Substitutions in a minibinder against an F420 reductase

The target is the NADPH-dependent F420 reductase of Nitriliruptor sp., possibly a single domain of it: MSGPVAIIGGTGAMGRGLAARLALAGVEVVLGSRDAARGAAAAATLTDELGTGAAAITGTDNATAGAAAVVVLAVPYDGFEANLDSIAQTATTSVIVSMVNPLAFDRRGAYPITVAAGSIAEHIAERFPEARVVSAFNTVAAPVLGALDRPVDEDILVAGDDPEAVDLVVDLADRIEGARGVAVGALRLSMVLESLTPVLIGVNKRYRTHAGVRFSRLQVD

The starting binder is: SAIRYALQIYLMDTDEFFEVVQEVLGIDDDDYEDEDEDERFDRLLRLSEENPEEIIDYLDENY

Here is the predicted structure of the unmutated complex.
């Protein structure tokens, strides 16, 4: 693919973990942050940690990063609209990858929030009508991405309406050690991908682990 | 909020999150023996909302 993959929210634990995995897989990354100095500092730190075997990681403000052809939203649900605001002028025709999971909680644990558009990914598609929106990486915990001494060992479920954007994101997931990209269908399935997180939280609690998703009996090349 | 951050980023259950809050803030449940589970939930949630950055920093450093 041409050009770097931008990661919005790239200075947080999720963004740093994803950036490291992609860079180790030979994918150039630009980290977006609220300001360019924070982005650049995070990129320098990560570059020092990864050494000479990784693709380039640079950092800048979100608006500049959003001009990339592929833009990943590695931001929590709280405050995600502000991050969309920051790329609203530049990510207008990008492939936008949403990792955002709308969760609520109560005394019984986490549960999914109902979203008027059906899902956060569909909301983003309404807001960016010329972008190609894909849901992916919704089920991967930051510690799994950040534990660079081990493979991810999960399926990365990919939902989207544009076949080329879906294939691009499947290819990105396939580059990550131990990960397998799996196209699961249309963007309307995003509510399912976004809602798996409460299930995984429950499993993690009961079994004291960092569970992921894998499709049994699936062979992909 | 720190709780939503832990749920969303670390896929951490609310009980585990409250263990983190107690660790970070140095809280001992023995000081609240007459409290029921709802009162404990409300207290720890409120305390986590007063100290979100400290809790998030701890998560990012230790998890």
């Amino acid at each position: 693919m041409s050009g770097p993959v931008a990661i919005i929210g790239g200075t947080g634990a999720m963004g740093r973990g994803l950036a490291a995995r992609l860079a180790l897989a030979g994918v150039e990354v630009v980290l977006g942050s609220r300001d360019a100095a924070r982005g650049a500092a995070a990129a320098a730190t990560l570059t020092d940690e990864l050494g000479t075997g990784a693709a380039a990681i640079t950092g800048t403000d979100n608006a500049t990063a959003g001009a990339a052809a592929v833009v990943v939203l590695a931001v929590p649900y709280d405050g995600f609209e502000a991050n969309l605001d920051s790329i609203a002028q530049t990510a207008t025709t990008s492939v936008i990858v949403s990792m955002v999971n709308p969760l609520a909680f109560d005394r019984r644990g986490a549960y999914p929030i109902t979203v008027a558009a059906g899902s956060i990914a569909e909301h983003i598609a309404e807001r960016f009508p010329e972008a190609r929106v894909v849901s992916a990486f919704n089920t991967v915990a930051a510690p799994v991405l950040g534990a660079l001494d081990r493979p991810v060992d999960e399926d990365i479920l990919v939902a989207g309406d544009d076949p080329e954007a879906v294939d691009l994101v499947v290819d990105l997931a396939d580059r990550i050690e131990g990960a397998r990209g799996v196209a699961v269908g249309a963007l309307r399935l995003s509510m399912v991908l976004e809602s798996l997180t409460p299930v995984l939280i429950g499993v993690n609690k009961r079994y004291r682990t960092h569970a992921g998703v894998r499709f049994s009996r699936l062979q992909v090349d | 909020s720190a709780i939503r951050y832990a749920l969303q980023i670390y896929l951490m259950d609310t009980d585990e999150f409250f263990e983190v809050v107690q660790e970070v803030l140095g809280i001992d449940d023995d000081d609240y023996e007459d409290e029921d589970e709802d009162e404990r939930f409300d207290r720890l949630l409120r305390l986590s909302e007063e100290n979100p950055e400290e809790i998030i920093d701890y998560l990012d450093e230790n998890y």

Nothing here is measured experimentally; all structures and binding effects are computational predictions.

Round 1. Binder Ile9, in the first helix, rests against target Met14 and forms a backbone-to-backbone hydrogen bond with target Ala142. Is complex formation favoured or disfavoured by Ile9→Lys?

Result: Disfavoured, by prediction, so the starting design remains the reference, the best so far. Lysine keeps those contacts but adds none, and binder Gln8 loses touch with target Pro76. In this setting, its charge probably enters the interface without a compensating partner.

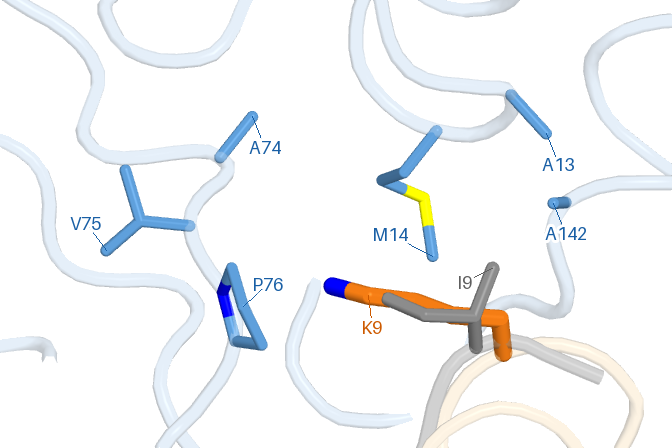
Ile9→Lys near target Met14, Pro76 and Ala142, with the old side chain gray, the new one orange and target residues blue. Only one of the repeated predictions is pictured each time, with dashes for its possible hydrogen bonds; the description keeps to bonds found in a majority of the models.

Round 2. Binder Tyr5 grazes target Ala13, Asp15 in the second helix forms a salt bridge with target Lys205, and Leu45 in the third lies against target Phe105. Is the effect of Tyr5→Phe/Asp15→Glu/Leu45→Ala on affinity enhancing, neutral or detrimental?

Result: Predicted to be detrimental. Phe5 meets target Pro76, but Glu15 and Ala45 hold no lasting contact. Binder Arg4 also leaves Phe105, and Ser1 loses a hydrogen bond to target Asp78. Uncovering the hydrophobic Phe105 ring is a plausible cost, though the substitutions cannot be separated here.

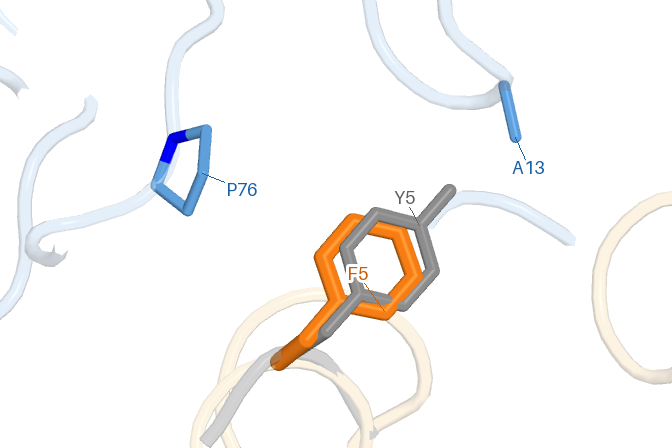
Tyr5→Phe beside target Ala13 and Pro76.

Round 3. In the reference, binder Asp15 pairs with target Lys205. Is the effect of Asp15→Glu alone positive, negative or null?

Result: Essentially null in the model, and the reference stays. The longer acid retains the salt bridge, which suggests that this substitution by itself does not explain the loss in round 2.

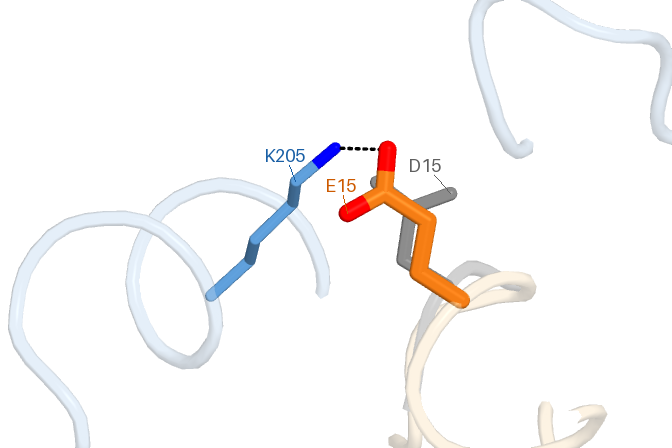
Asp15→Glu beside target Lys205.

Round 4. An aromatic ring now replaces the same acidic partner of target Lys205. True or false: Asp15→Tyr makes a weaker binder.

Result: False; predicted binding barely shifts, and the reference is unchanged. Tyr15 finds no stable partner on the target, so the salt bridge appears dispensable, perhaps because water solvates these charges about as well as they satisfy each other.

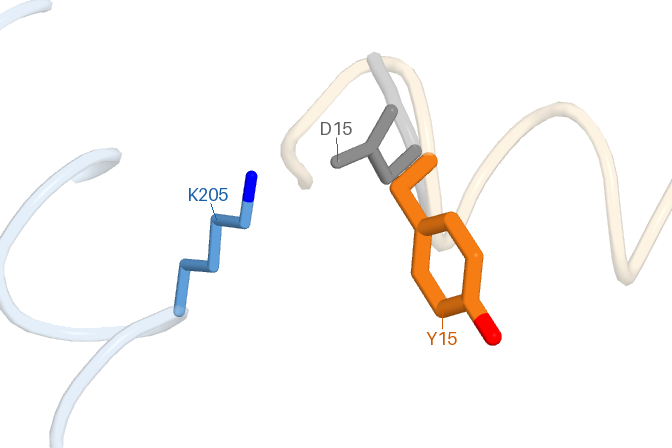
Asp15→Tyr beside target Lys205.

Round 5. Binder Tyr10, in the first helix, leans on target Pro143. What is Tyr10→Leu likely to do to binding?

Result: Likely diminish it, according to the prediction. Leucine still touches Pro143, while binder Arg4 loses its salt bridge to target Asp78. A flat aromatic face may fit against proline better than a branched chain does.

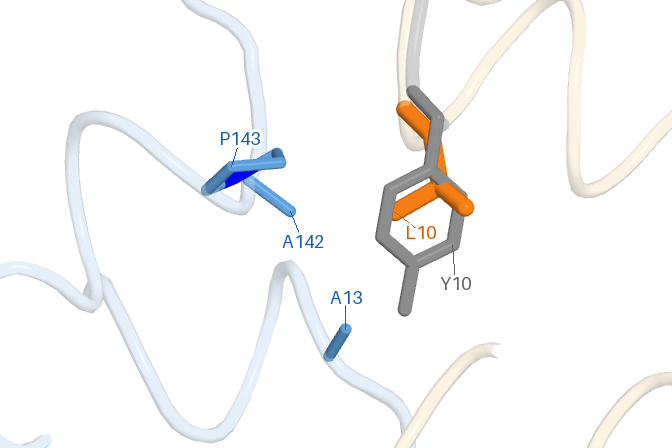
Tyr10→Leu near target Ala13, Ala142 and Pro143.

Round 6. Binder Leu11, in the loop after the first helix, nestles among target Ala141, Thr197, Leu200 and Ile201, and its backbone hydrogen-bonds to target Asn204. Is the Leu11→Gln variant likely to gain or lose affinity?

Result: It is predicted to gain affinity and becomes the reference. Glutamine gives up Thr197 and Ile201 but stays against Ala141 and Leu200, while hydrogen-bonding to Asn204 and the backbone of target Thr139. This largely hydrophobic pocket evidently offers polar partners that leucine's side chain cannot use.

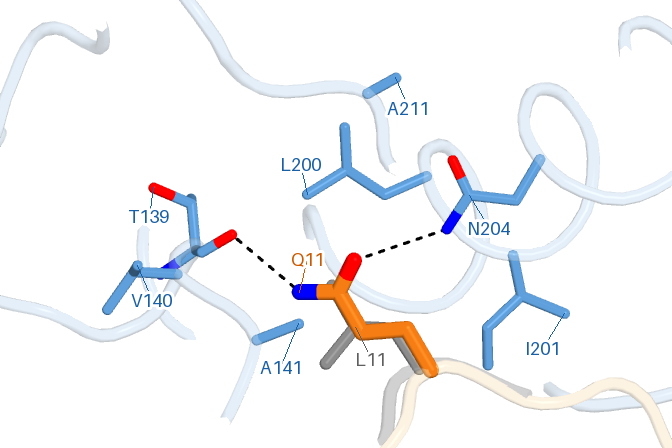
Leu11→Gln among target Thr139, Ala141, Leu200 and Asn204.

Round 7. Binder Gln8 touches target Tyr77 and Leu103 and hydrogen-bonds to the backbone of target Tyr77 and Asn101. Next along the helix, Ile9 meets target Met14 and Ala142, and Tyr10 meets target Pro143. Is complex formation favoured or disfavoured by Gln8→Glu/Ile9→Lys/Tyr10→Phe?

Result: Favoured in the prediction, and all three substitutions join the reference. Glu8 keeps the backbone hydrogen bonds and lies against target Pro76, Tyr77 and Asn101. Lys9 adds contact with Pro76 and hydrogen bonds to the backbone of target Val75 and Met99. Phe10 spreads across target Ala13, Ala142 and Pro143, and binder Asp60, in the fourth helix, engages target Gly12, Ala13 and Arg16. Binder Gln11 loses its hydrogen bond to target Asn204, and binder Asp13 its salt bridge to target Lys205.

No single substitution can take the credit. Since lysine alone fared worse in round 1, its new neighbours may help it reach backbone carbonyls that satisfy its charge.

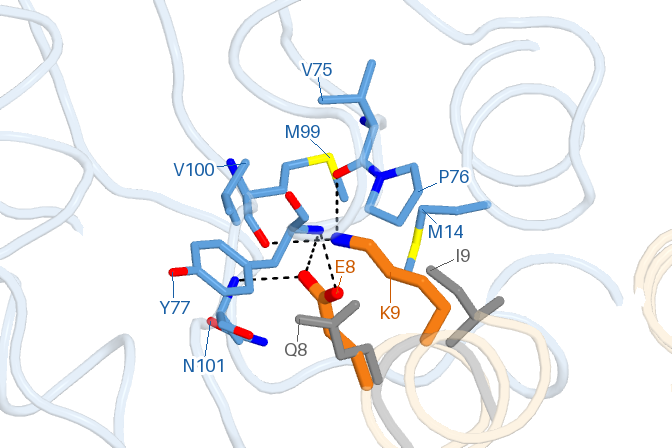
Gln8→Glu/Ile9→Lys near target Val75, Pro76, Tyr77, Met99 and Asn101.

Round 8. Binder Glu8 now touches target Pro76 and bonds to the backbone of target Tyr77 and Asn101. Classify the effect of Glu8→Ser on affinity: enhancing, neutral or detrimental?

Result: Detrimental, as modelled. Serine touches only target Leu103 and seems too short to make those bonds. Binder Lys9 also loses target Pro76 and Met99, hinting that glutamate helps position it. Binder Gln11 regains its bond to target Asn204, apparently without compensating.

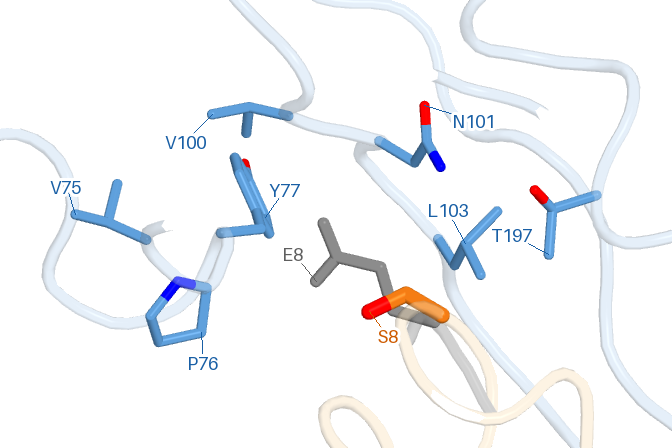
Glu8→Ser near target Pro76, Tyr77, Asn101 and Leu103.

Round 9. Binder Ser1 hydrogen-bonds to target Asp78 through backbone and side chain, Glu8 bonds to target Tyr77 and Asn101, and Glu37 in the third helix has no regular target partner. Is the effect of Ser1→Gln/Glu8→Val/Glu37→Lys positive, negative or null?

Result: Strongly negative, by prediction. Gln1 retains only the backbone bond, and Lys37 stays unengaged. Val8 touches target Asn101 and Leu103, but its side chain cannot hydrogen-bond, and binder Lys9 again loses target Pro76 and Met99. The lost polar contacts probably matter, though each substitution's share is unknown.

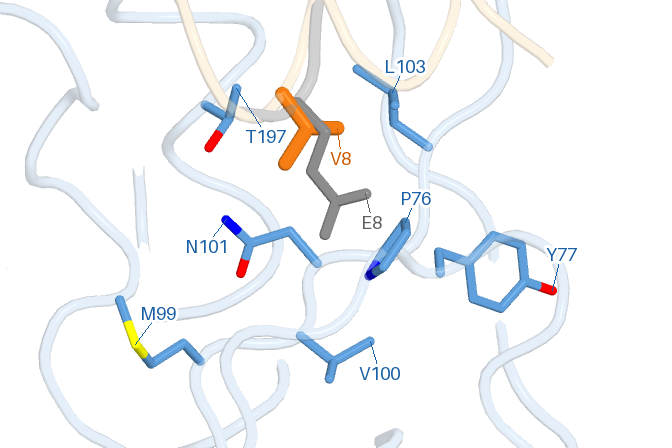
Glu8→Val near target Tyr77, Asn101 and Leu103.

Round 10. Binder Gln11 bonds to the backbone of target Thr139 beside Ala141 and Leu200, Thr14 in the second helix brushes target Asp106, and Asp60 touches target Gly12 and hydrogen-bonds with Ala13 and Arg16. True or false: Gln11→Tyr/Thr14→Phe/Asp60→Phe makes a weaker binder.

Result: True; predicted binding is much weaker. Tyr11 fills its pocket extensively and bonds to the backbone of target Asn138 and Val140, while Phe14 covers target Phe105, Asp106 and Gly109. However, Phe60 keeps its neighbours without the hydrogen bonds, and binder Glu8 loses target Pro76 and Asn101. The added bulk may displace the binder from its polar anchors.

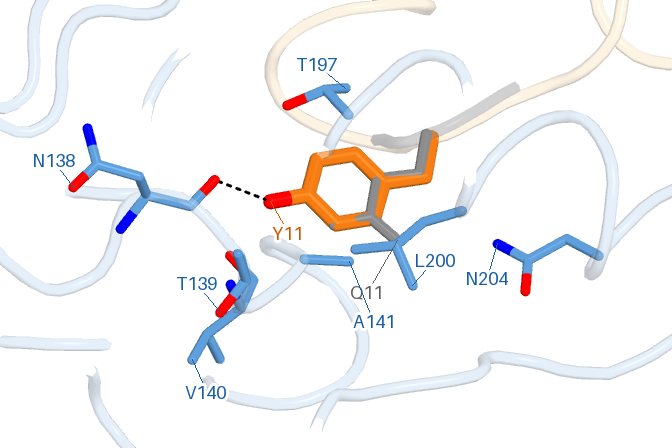
Gln11→Tyr among target Asn138, Thr139, Val140, Ala141 and Leu200.

Round 11. Binder Glu8 bonds to target Tyr77 and Asn101, Phe10 covers target Ala13, Ala142 and Pro143, and the terminal Tyr63 just skims Pro143. What is Glu8→Gln/Phe10→Trp/Tyr63→Leu likely to do to binding?

Result: The prediction is a large drop. Gln8 preserves the backbone hydrogen bonds, yet binder Lys9 still loses target Pro76 and Met99. Trp10 no longer touches Ala142, and Leu63 remains marginal. Lys9 may need an acidic neighbour, or tryptophan may be too large; this variant cannot distinguish the two.

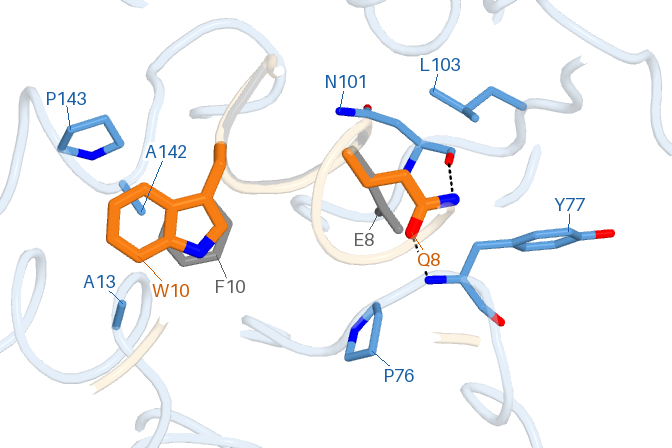
Glu8→Gln/Phe10→Trp near target Ala13, Tyr77, Asn101, Ala142 and Pro143.

Round 12. Binder Tyr63 has only glancing contact with target Pro143. Is the Tyr63→Arg variant likely to gain or lose affinity?

Result: Neither; predicted affinity holds, and the reference stays. Arginine is just as peripheral, which probably explains the tolerance. Binder Asp38 loses its close packing against target Arg107 at no evident cost.

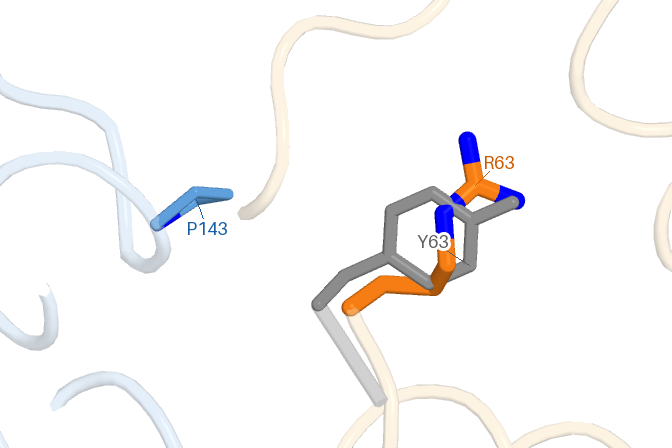
Tyr63→Arg beside target Pro143.

Round 13. Binder Gln11 sits against target Ala141 and Leu200 and bonds to the backbone of target Thr139. Is complex formation favoured or disfavoured by Gln11→Gly?

Result: Heavily disfavoured in the prediction. The variant has no reliable bound arrangement, so its contacts cannot be read. Glycine would empty the pocket and loosen the loop, which suggests that this position is an anchor.

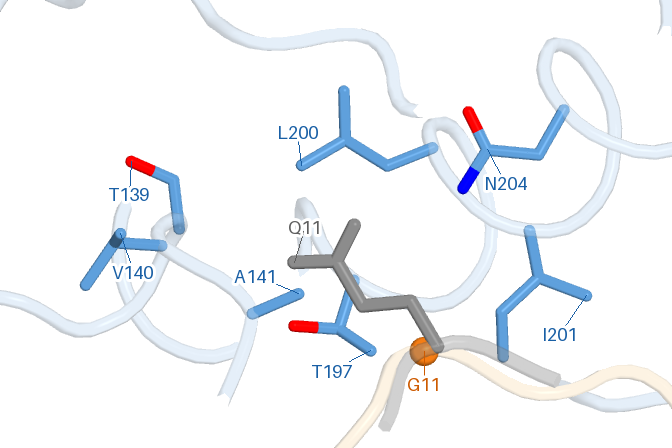
Gln11→Gly laid onto the reference pose, near target Thr139, Ala141, Leu200 and Asn204.

Round 14. Binder Glu37 makes no persistent contact with the target. Is Glu37→Asp enhancing, neutral or detrimental?

Result: Neutral, as computed, leaving the reference in place. Aspartate keeps the charge and likewise stays clear of the target, so there is presumably little to gain or lose.

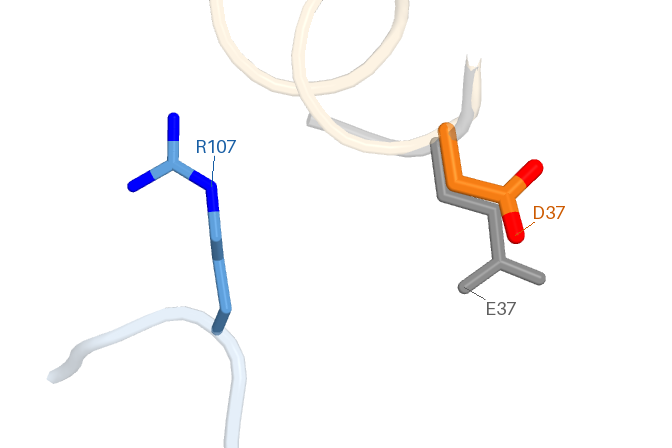
Glu37→Asp with target Arg107.

Round 15. Binder Glu8 bonds to the backbone of target Tyr77 and Asn101, Lys9 to that of target Val75 and Met99, and Thr14 hardly reaches target Asp106. Is the effect of Glu8→Ile/Lys9→Trp/Thr14→Tyr positive, negative or null?

Result: Negative, by prediction. Ile8 touches only target Leu103. Trp9 lies across target Met14, Ala74, Val75, Pro76 and Met99, keeping the backbone link to Ala142 but not lysine's side-chain bonds. Tyr14 meets target Gly109 and bonds to the backbone of target Arg107. The broader packing seems not to repay the polar contacts lost at positions 8 and 9.

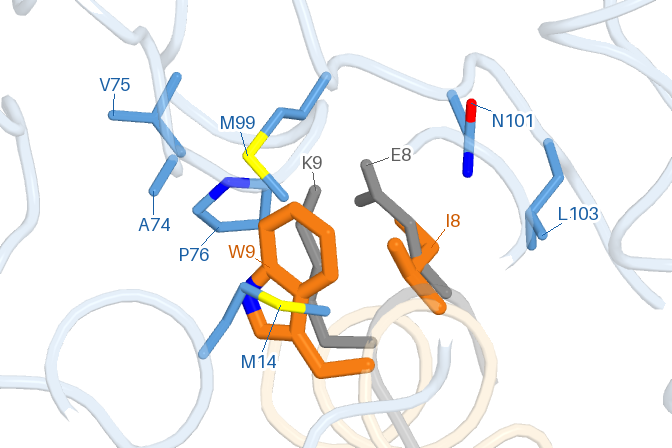
Glu8→Ile/Lys9→Trp near target Met14, Val75, Pro76, Met99 and Leu103.

Round 16. Binder Tyr5 rests on target Pro76, Phe10 spans target Ala13, Ala142 and Pro143, and Glu37 is unengaged. True or false: Tyr5→Phe/Phe10→Tyr/Glu37→Asn makes a weaker binder.

Result: True, it is predicted to be weaker. Phe5 keeps Pro76 and Asn37 stays unengaged, but Tyr10 loses Ala13, and binder Asp60 lets go of target Gly12, Ala13 and Arg16. This mirrors round 7, so tyrosine's hydroxyl may obstruct that region, although it is not tested alone.

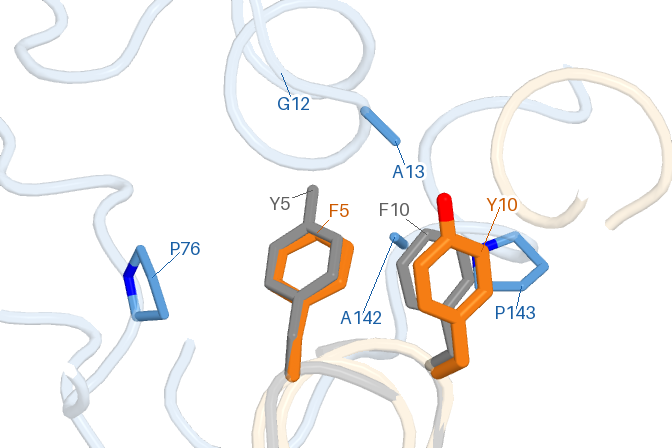
Tyr5→Phe/Phe10→Tyr near target Gly12, Ala13, Pro76, Ala142 and Pro143.

The best design is the reference from round 7, carrying Gln8→Glu/Ile9→Lys/Tyr10→Phe/Leu11→Gln. It has a confidently modelled interface and is predicted to bind far better than the start.

Its sequence is: SAIRYALEKFQMDTDEFFEVVQEVLGIDDDDYEDEDEDERFDRLLRLSEENPEEIIDYLDENY

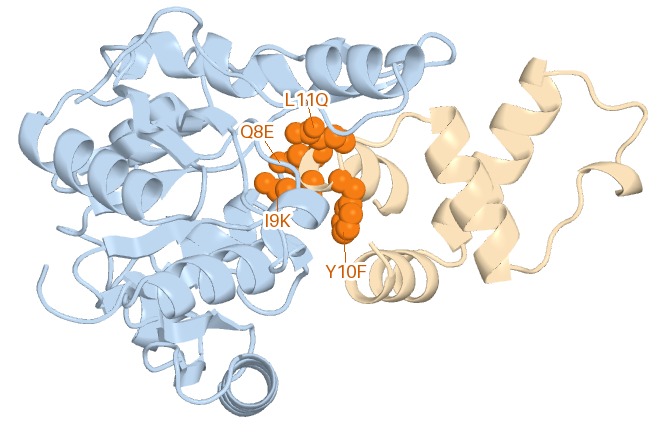
The final complex, with the target pale blue, the binder pale orange and side chains that differ from the start as orange spheres.

The predictions favour an interface centred on binder positions 8 to 11. They prefer glutamate at 8 together with lysine at 9, hydrogen-bonded to the target backbone at Tyr77 and Asn101 and at Val75 and Met99, respectively. At 10 they favour phenylalanine across target Ala13, Ala142 and Pro143, and at 11 glutamine, which packs against target Leu200 while bonding to Thr139.

Around this core, the best model keeps binder Ile3, Leu7, Phe41 and Leu45 against target Phe105, binder Ser1 and Arg4 on target Asp78, and binder Asp60 by target Ala13 and Arg16, though none is varied alone. Binder positions 15, 37 and 63 tolerate the single substitutions tried. The predictions argue against short or hydrophobic residues at 8, lysine at 9 without its supporting neighbours, leucine at 10, glycine at 11, and trading hydrogen bonds to the target backbone for aromatic bulk.